# Side-chain edits in an antibody Fv designed against a DUF721 domain-containing protein

The binder covers a surface formed mainly by β-strands on a DUF721 domain-containing protein from Candidatus Kuenenbacteria. This surface combines nonpolar side chains with several polar and basic ones and includes the C-terminus.

Target sequence: MFFTPINSILNKKFRDSPLAERITASLVCEEFDKIMFAVFGEKIVHKAQAMYLNNSVLTIASLSPIISQEIKLHELELIDKVNRKFQGEIVKRLRLLI

Starting Fv: VH: QVQLVQSGAEVKKPGSSVKVSCKASGGSNPPYLISWVRQAPGQGLEWMGWIFPSMGATNYAQKFQGRVIITADESSNTAYMELNSLKSEDTAVYYCAKSYIPRVDDDEDSDREQRDIWGQGTMVTVSS VL: DIVLTQTPLSLPVSLGDQASISCRSSQSVVDDFGDNLLHWYLQKPGQSPKLLIYKAHNRESGVPDRFSGSGSGTDFTLKISRVEAEDLGVYFCSQFTLSTPQTFGAGTKLELK

Predicted starting complex, target first:
């Protein structure tokens, strides 16, 4: 029985564990920070940071209204880039903590 | 769970400086941002500023600009608040606190991270 | 700066009374997701402030259900359905954003008649 509902359920449960969710969320935040640097360059440094991912919403701390506007203007591009890295719709929206 | 432990009470003369420490201990996730808030005897709460160490950023309340220096040592999980040119009206309890950063899914409390943490307070008395 | 105006500043009660505290902000505290970034704290005598209600309506873990928060935008209310002795102290509303100074209401002292 190489394909069984029980084995699929057990594998899904381990992947959906609280620890696995925290690790994945941390990796998404790290990658999103790199993507922001690639898109905006030096002006993003020390002005914004990905904080956490909950329910496919990525929260970004932004210390500047100008940077917040830049992130909003590029929201779909940034989401597309991070989702390509994780091969799925892991981020659906950005939340800017201002 | 994370705790914020502050340095002990201090008695200072006008014109001097004080440096209060705030060490984060316990738990698996150090606070992203530490705020400093003071409370004069019988008075309300007054925000002084915050530090966001991972972004290398600080923000100071206008009232304290030029007199307050907030720093952090990430290797020891310790934040510091230094207040210079002390006056008698600076007599207060000084708190460090983890600033609450709202999460989209705050009502699903499966995350073991605390939303709000305050140090025990540090009494600073400025008298001649 | 966002000004938070609390009323009343003093609220004398008997144990078992209902209590209601108002907080009005000088501008909206709603974020892009519709969350009200207005929080309620209790400071008991000799203690640090402790979070009671976050995002206007949500009770922090360990806060009894006799505490409830309501309101949106600029007008917010904290209610205590049956005041107990452990509820005495000073209640503060607060707002926090990274781009503006954190501010607090002046406080409402809940005290026995």
């Amino acid at each position: 029985m190489f394909f069984t509902p029980i084995n699929s359920i057990l594998n899904k449960k381990f992947r959906d564990s609280p620890l696995a969710e925290r690790i994945t969320a941390s990796l998404v935040c790290e990658e999103f920070d790199k993507i922001m640097f690639a898109v905006f360059g030096e002006k993003i440094v020390h002005k914004a940071q990905a904080m956490y991912l909950n329910n496919s919403v990525l929260t970004i701390a932004s210390l500047s209204p100008i940077i917040s506007q830049e992130i909003k203007l590029h929201e779909l591009e940034l989401i597309d880039k991070v989702n390509r890295k994780f091969q799925g719709e892991i981020v659906k929206r950005l939340r800017l903590l201002i | 769970q994370v705790q914020l432990v502050q340095s002990g009470a201090e008695v200072k003369k006008p014109g001097s400086s004080v440096k209060v420490s705030c060490k984060a201990s316990g738990g698996s996730n150090p606070p992203y941002l530490i705020s400093w808030v003071r409370q004069a005897p019988g008075q309300g709460l007054e925000w002084m500023g915050w530090i966001f160490p991972s972004m290398g950023a600080t923000n100071y309340a206008q009232k304290f600009q030029g007199r307050v220096i907030i720093t952090a040592d990430e290797s020891s999980n310790t934040a510091y608040m230094e207040l210079n040119s002390l006056k008698s009206e600076d007599t207060a309890v000084y708190y460090c606190a983890k600033s609450y950063i709202p999460r989209v899914d705050d009502d699903e409390d499966s995350d073991r991270e605390q939303r709000d943490i305050w140090g025990q307070g540090t009494m600073v008395t400025v008298s001649s | 700066d966002i000004v938070l105006t609390q009323t009343p500043l003093s609220l004398p009660v008997s144990l078992g009374d209902q209590a209601s505290i108002s907080c009005r902000s000088s501008q909206s505290v709603v974020d892009d997701f519709g969350d009200n970034l207005l929080h309620w704290y209790l400071q008991k005598p000799g203690q640090s402030p402790k979070l009671l209600i976050y995002k206007a309506h949500n009770r922090e873990s360990g806060v009894p259900d006799r505490f409830s928060g309501s309101g949106s935008g600029t007008d917010f209310t904290l209610k205590i359905s049956r005041v107990e002795a452990e509820d005495l102290g000073v209640y503060f509303c607060s707002q926090f954003t990274l781009s503006t100074p954190q501010t607090f209401g002046a406080g409402t002292k809940l005290e026995l008649k």

Numbering is sequential along each chain, and binder residues are labelled VH or VL. All structures are models, and all effects on binding are computed estimates that have not been tested experimentally. Each variant is made from the template, meaning the best design so far.

## 1. VH A57I

VH A57, in CDR-H2, only grazes target L63. Should it become isoleucine, recognition of the target is predicted to deteriorate. The variant has no reliably modeled binding mode, so the cause is uncertain, but a larger, branched side chain may crowd this spot.

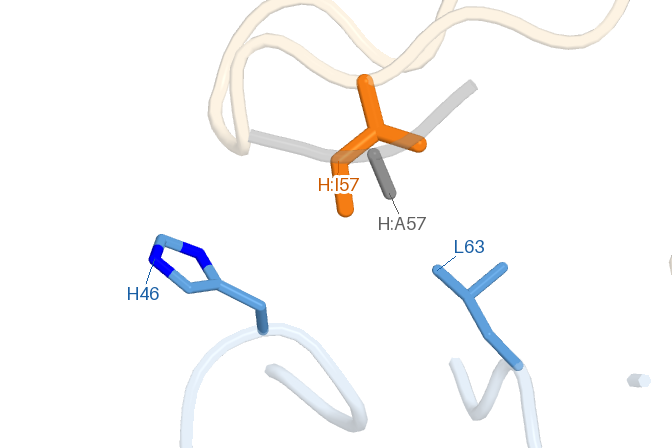
VH A57I is shown with the old side chain in gray, the new one in orange, and target H46 and L63 in blue. Each close-up shows one of several predicted models, with close polar atoms joined by dashes; the description keeps to bonds found in a majority of the models.

## 2. VH F52Y

VH F52, in CDR-H2, rests against target M51 and A61. Given tyrosine here, the variant is expected to fall short of the template in binding. Its placement on the target is uncertain. The added hydroxyl plausibly enters a nonpolar patch without finding a hydrogen-bond partner.

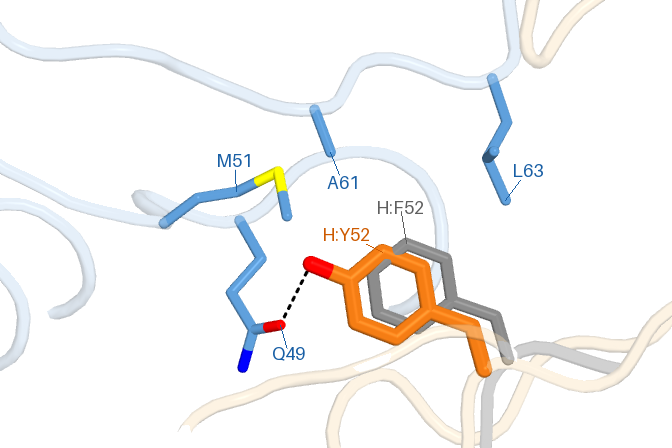
VH F52Y is shown with target Q49, M51, A61 and L63.

## 3. VH S54G

VH S54, in CDR-H2, hydrogen-bonds to target Q49. With glycine, predicted binding is about unchanged, and the template is kept. Glycine merely brushes Q49, the binder shifts, and VH V104 loses its packing against target R95. The serine hydroxyl therefore seems dispensable in this template.

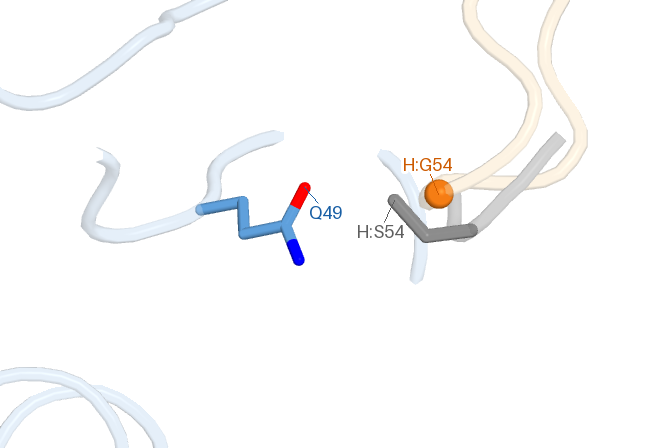
VH S54G is shown with target Q49.

## 4. VH P102V

VH P102, in CDR-H3, makes a backbone hydrogen bond to target Y52 and lies against target L97. The valine variant is predicted to bind more avidly than the template, and the edit is carried forward.

Valine keeps the L97 contact but loses the hydrogen bond. Elsewhere, VH S54 gains a backbone hydrogen bond to target Q49, VL D31 meets target I98, and VL S99 meets target P65. Releasing proline's backbone constraint may let both chains settle more closely.

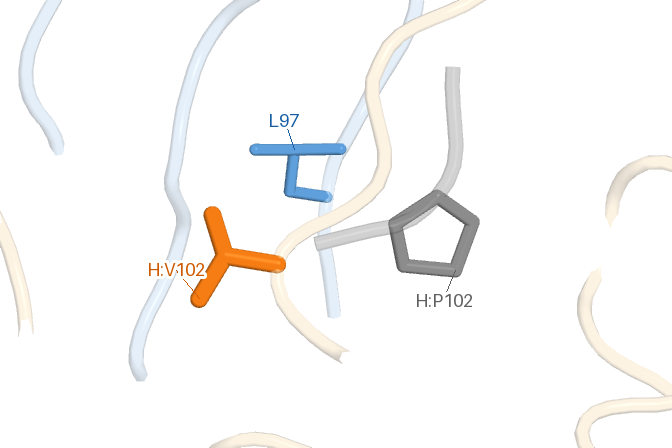
VH P102V is shown with target L97, the old binder superposed on the new pose.

## 5. VH M55I

VH M55, in CDR-H2, nestles among target K47, A48, Q49, A61 and L63. Should isoleucine replace it, recognition is predicted to deteriorate sharply. No dependable complex emerges. Both residues are hydrophobic, which suggests that the site needs methionine's long, flexible, unbranched shape.

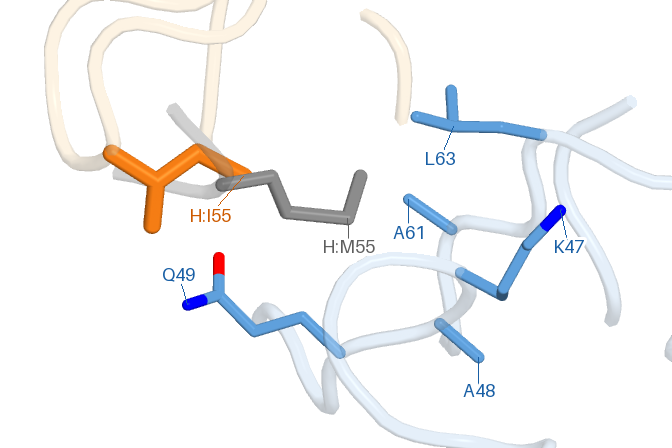
VH M55I, superposed on the template's pose, is shown with target K47, A48, Q49, A61 and L63.

## 6. VH F52R

The VH F52 ring covers target M51 and A61. Given arginine instead, the variant is expected to fall far short of the template in binding. Its contacts cannot be assigned with confidence. As with tyrosine, polarity probably suits this patch poorly, and burying a full charge is especially costly.

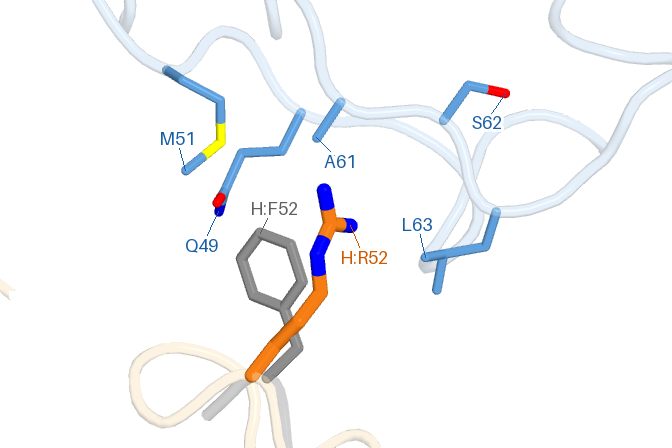
VH F52R, superposed on the template's pose, is shown with target Q49, M51, A61, S62 and L63.

## 7. VH S54L

VH S54 now forms both side-chain and backbone hydrogen bonds with target Q49. With leucine, predicted binding is greatly weakened relative to the template. The model offers no trustworthy arrangement. Because glycine is tolerated in the earlier template, excess bulk is a likelier cause than the missing hydroxyl.

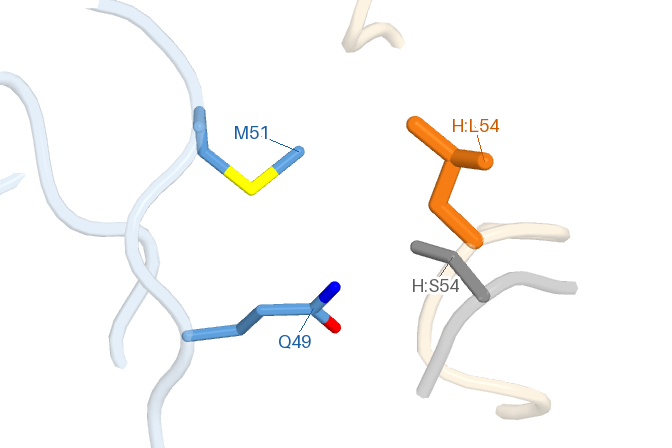
VH S54L is shown with target Q49 and M51.

## 8. VH V102F

VH V102, in CDR-H3, leans on target L97. The phenylalanine variant is predicted to bind far less avidly than the template. It cannot be placed reliably. Proline and valine are both compact and both pack here, so an aromatic ring may exceed the available room.

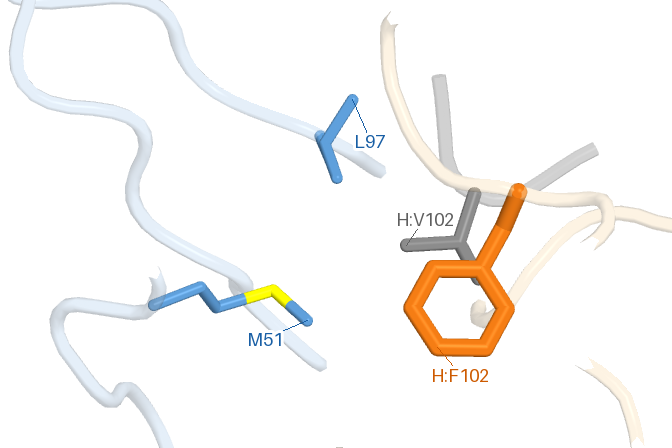
VH V102F is shown with target M51 and L97.

## 9. VL L98F

VL L98, in CDR-L3, contacts target A61, L63, L97 and I98, and shares a backbone-to-backbone hydrogen bond with I98. Should it become phenylalanine, recognition is predicted to deteriorate severely. No convincing bound structure results. A larger, rigid ring may fit poorly among these side chains and push the backbones apart.

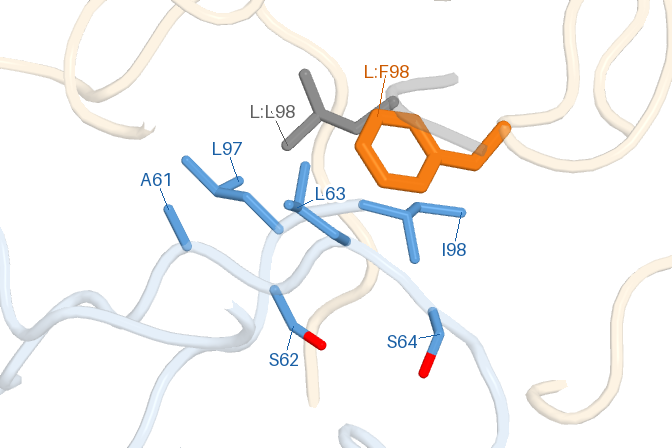
VL L98F is shown with target A61, S62, L63, S64, L97 and I98.

## 10. VH Y32I

VH Y32, in CDR-H1, lies against target M51. Given isoleucine, the variant is expected to fall short of the template in binding. Isoleucine still reaches M51, but the binder moves and VH S54 loses its backbone hydrogen bond to target Q49. The broad ring may help position the neighboring loop.

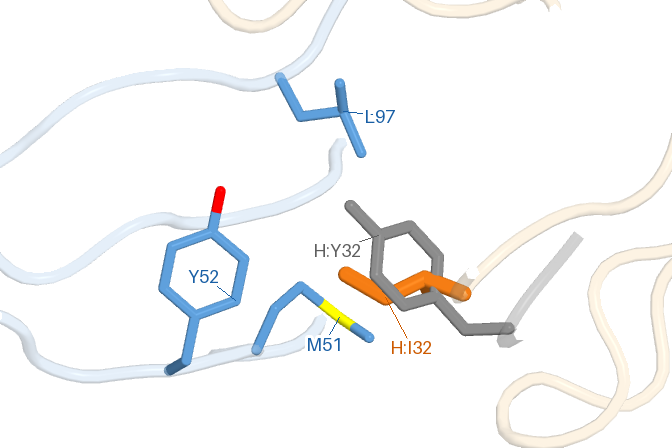
VH Y32I is shown with target M51, Y52 and L97.

## 11. VH M55F

VH M55 contacts target K47, A48, Q49, A61 and L63. With phenylalanine, predicted binding is much weaker than the template's. The bound geometry is unresolved. Together with the isoleucine result, this suggests that neither a branch nor a ring can reproduce methionine's fit.

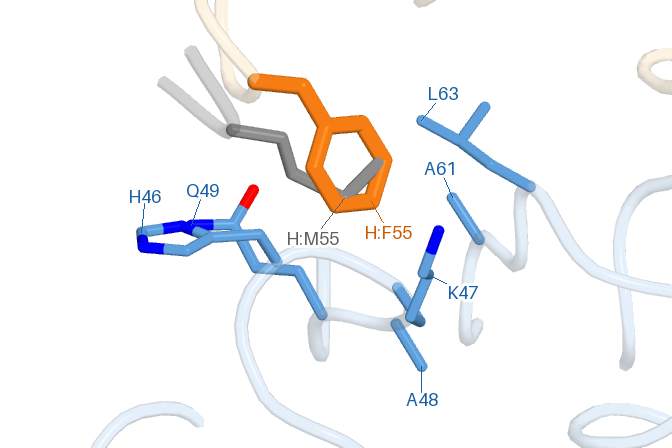
VH M55F is shown with target H46, K47, A48, Q49, A61 and L63.

## 12. VH D105F

VH D105, in CDR-H3, makes only glancing contact with target R95. The phenylalanine variant is predicted to bind far less avidly than the template. No credible complex is obtained, and so marginal a contact does not explain the loss. Aspartate may support the loop's shape or offer favorable charge near the arginine.

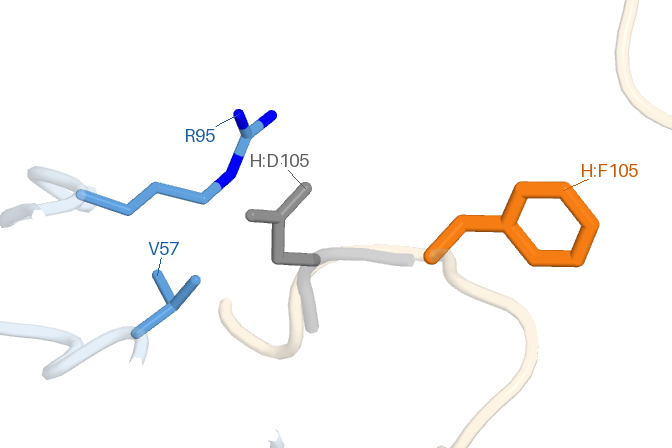
VH D105F, superposed on the template's pose, is shown with target V57 and R95.

## 13. VL T97H

VL T97, in CDR-L3, touches the target's terminal I98. Should histidine replace it, recognition is predicted to deteriorate. Histidine retains that contact while the binder shifts, bringing VH P31 against target M51 and VL F33 against target L94. These gains do not explain the decline, and they show that added contacts need not mean a better fit.

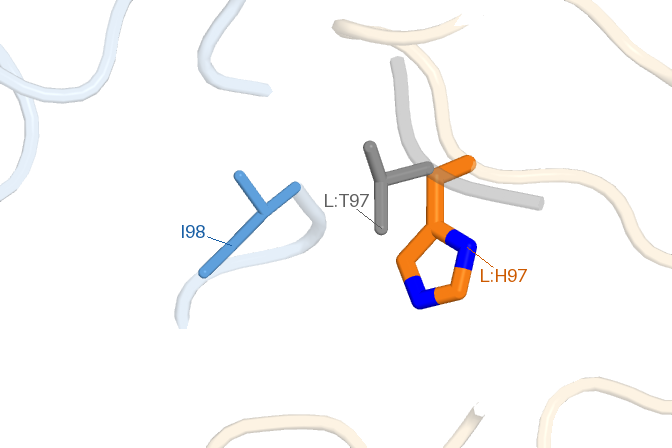
VL T97H is shown with target I98.

## 14. VL S99A

VL S99, in CDR-L3, sits against P65 in a target helix. Given alanine, the variant is expected to fall short of the template in binding. Alanine only skims target L63, the binder moves, and the backbone hydrogen bond between VH S54 and target Q49 disappears. Serine may help maintain an orientation that suits both chains.

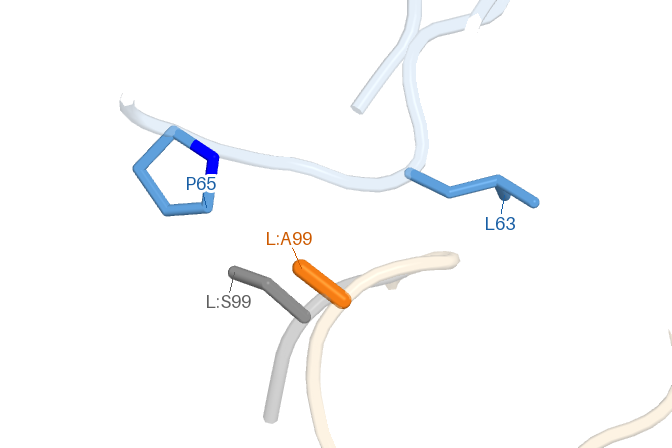
VL S99A is shown with target L63 and P65.

## 15. VL D35Y

VL D35, in CDR-L1, forms a salt bridge with target R95. With tyrosine, predicted binding is weakened relative to the template. Tyrosine finds no lasting target partner. In the shifted complex, VL D32 meets target Q69, while VL F33 leaves target R95 and meets target K72. Losing the charge pair probably loosens the loop's hold on R95.

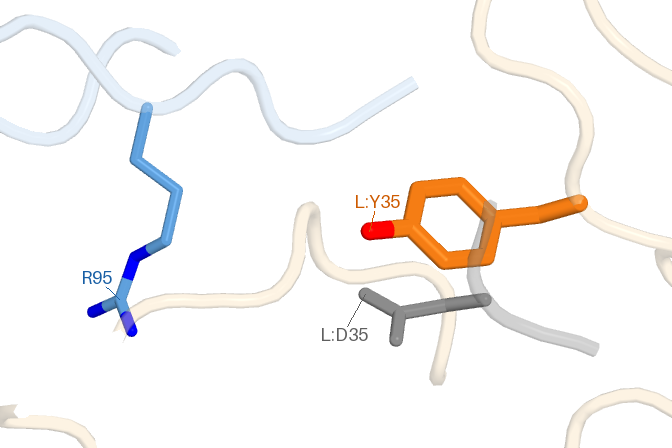
VL D35Y is shown with target R95.

## 16. VL V29I

VL V29, in CDR-L1, has no consistent contact with the target. The isoleucine variant is predicted to bind far more avidly than the template, and the edit is retained.

Isoleucine also lacks a stable target contact, but the binder repositions. VH Y32 gains packing with target L97, VH F52 reaches target L63, and VH E113 hydrogen-bonds to target Y52. The effect appears indirect, perhaps arising from altered packing beneath CDR-L1.

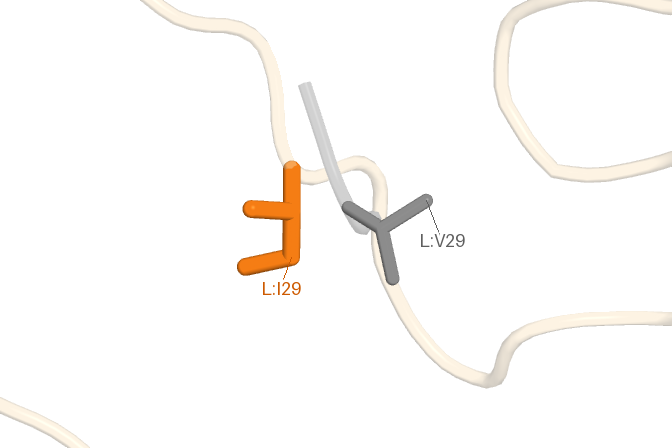
VL V29I is shown with no target residue close enough to be drawn.

## The resulting design and the target's preferences

The best design overall carries VH P102V + VL V29I and is predicted to bind far better than the starting Fv, with a confidently modeled interface.

Final Fv: VH: QVQLVQSGAEVKKPGSSVKVSCKASGGSNPPYLISWVRQAPGQGLEWMGWIFPSMGATNYAQKFQGRVIITADESSNTAYMELNSLKSEDTAVYYCAKSYIVRVDDDEDSDREQRDIWGQGTMVTVSS VL: DIVLTQTPLSLPVSLGDQASISCRSSQSIVDDFGDNLLHWYLQKPGQSPKLLIYKAHNRESGVPDRFSGSGSGTDFTLKISRVEAEDLGVYFCSQFTLSTPQTFGAGTKLELK

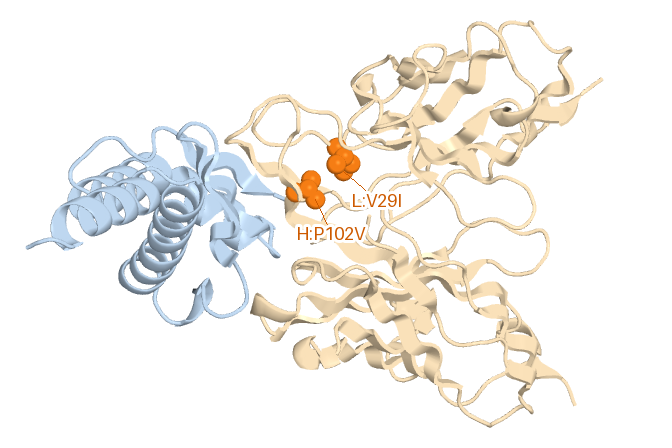
The whole complex is shown with the target in pale blue, the binder in pale orange, and the side chains of VH P102V + VL V29I as orange spheres.

The predictions favor closely fitted hydrophobic coverage of target M51, A61, L63, L97 and I98. This is supplied by aromatic rings at VH Y32, W50 and F52, flexible methionine at VH M55, and leucine at VL L98. Around them, the models prefer small residues: serine or glycine at VH 54 beside target Q49, threonine at VL 97 beside target I98, and serine at VL 99 beside target P65.

Acidic partners are favored for target K72 and R95, which pair with VL D32 and VH E113, respectively, in the final model. Aspartate is also preferred to the aromatic replacements tried at VL 35 and VH 105. Valine at VH 102 and isoleucine at VL 29 seem to help by positioning other residues, since neither is a direct contact in the final interface.

The predictions argue against polarity at VH 52, branched or aromatic replacements at VH 55, and added bulk at VH 54, VH 57, VH 102 or VL 98.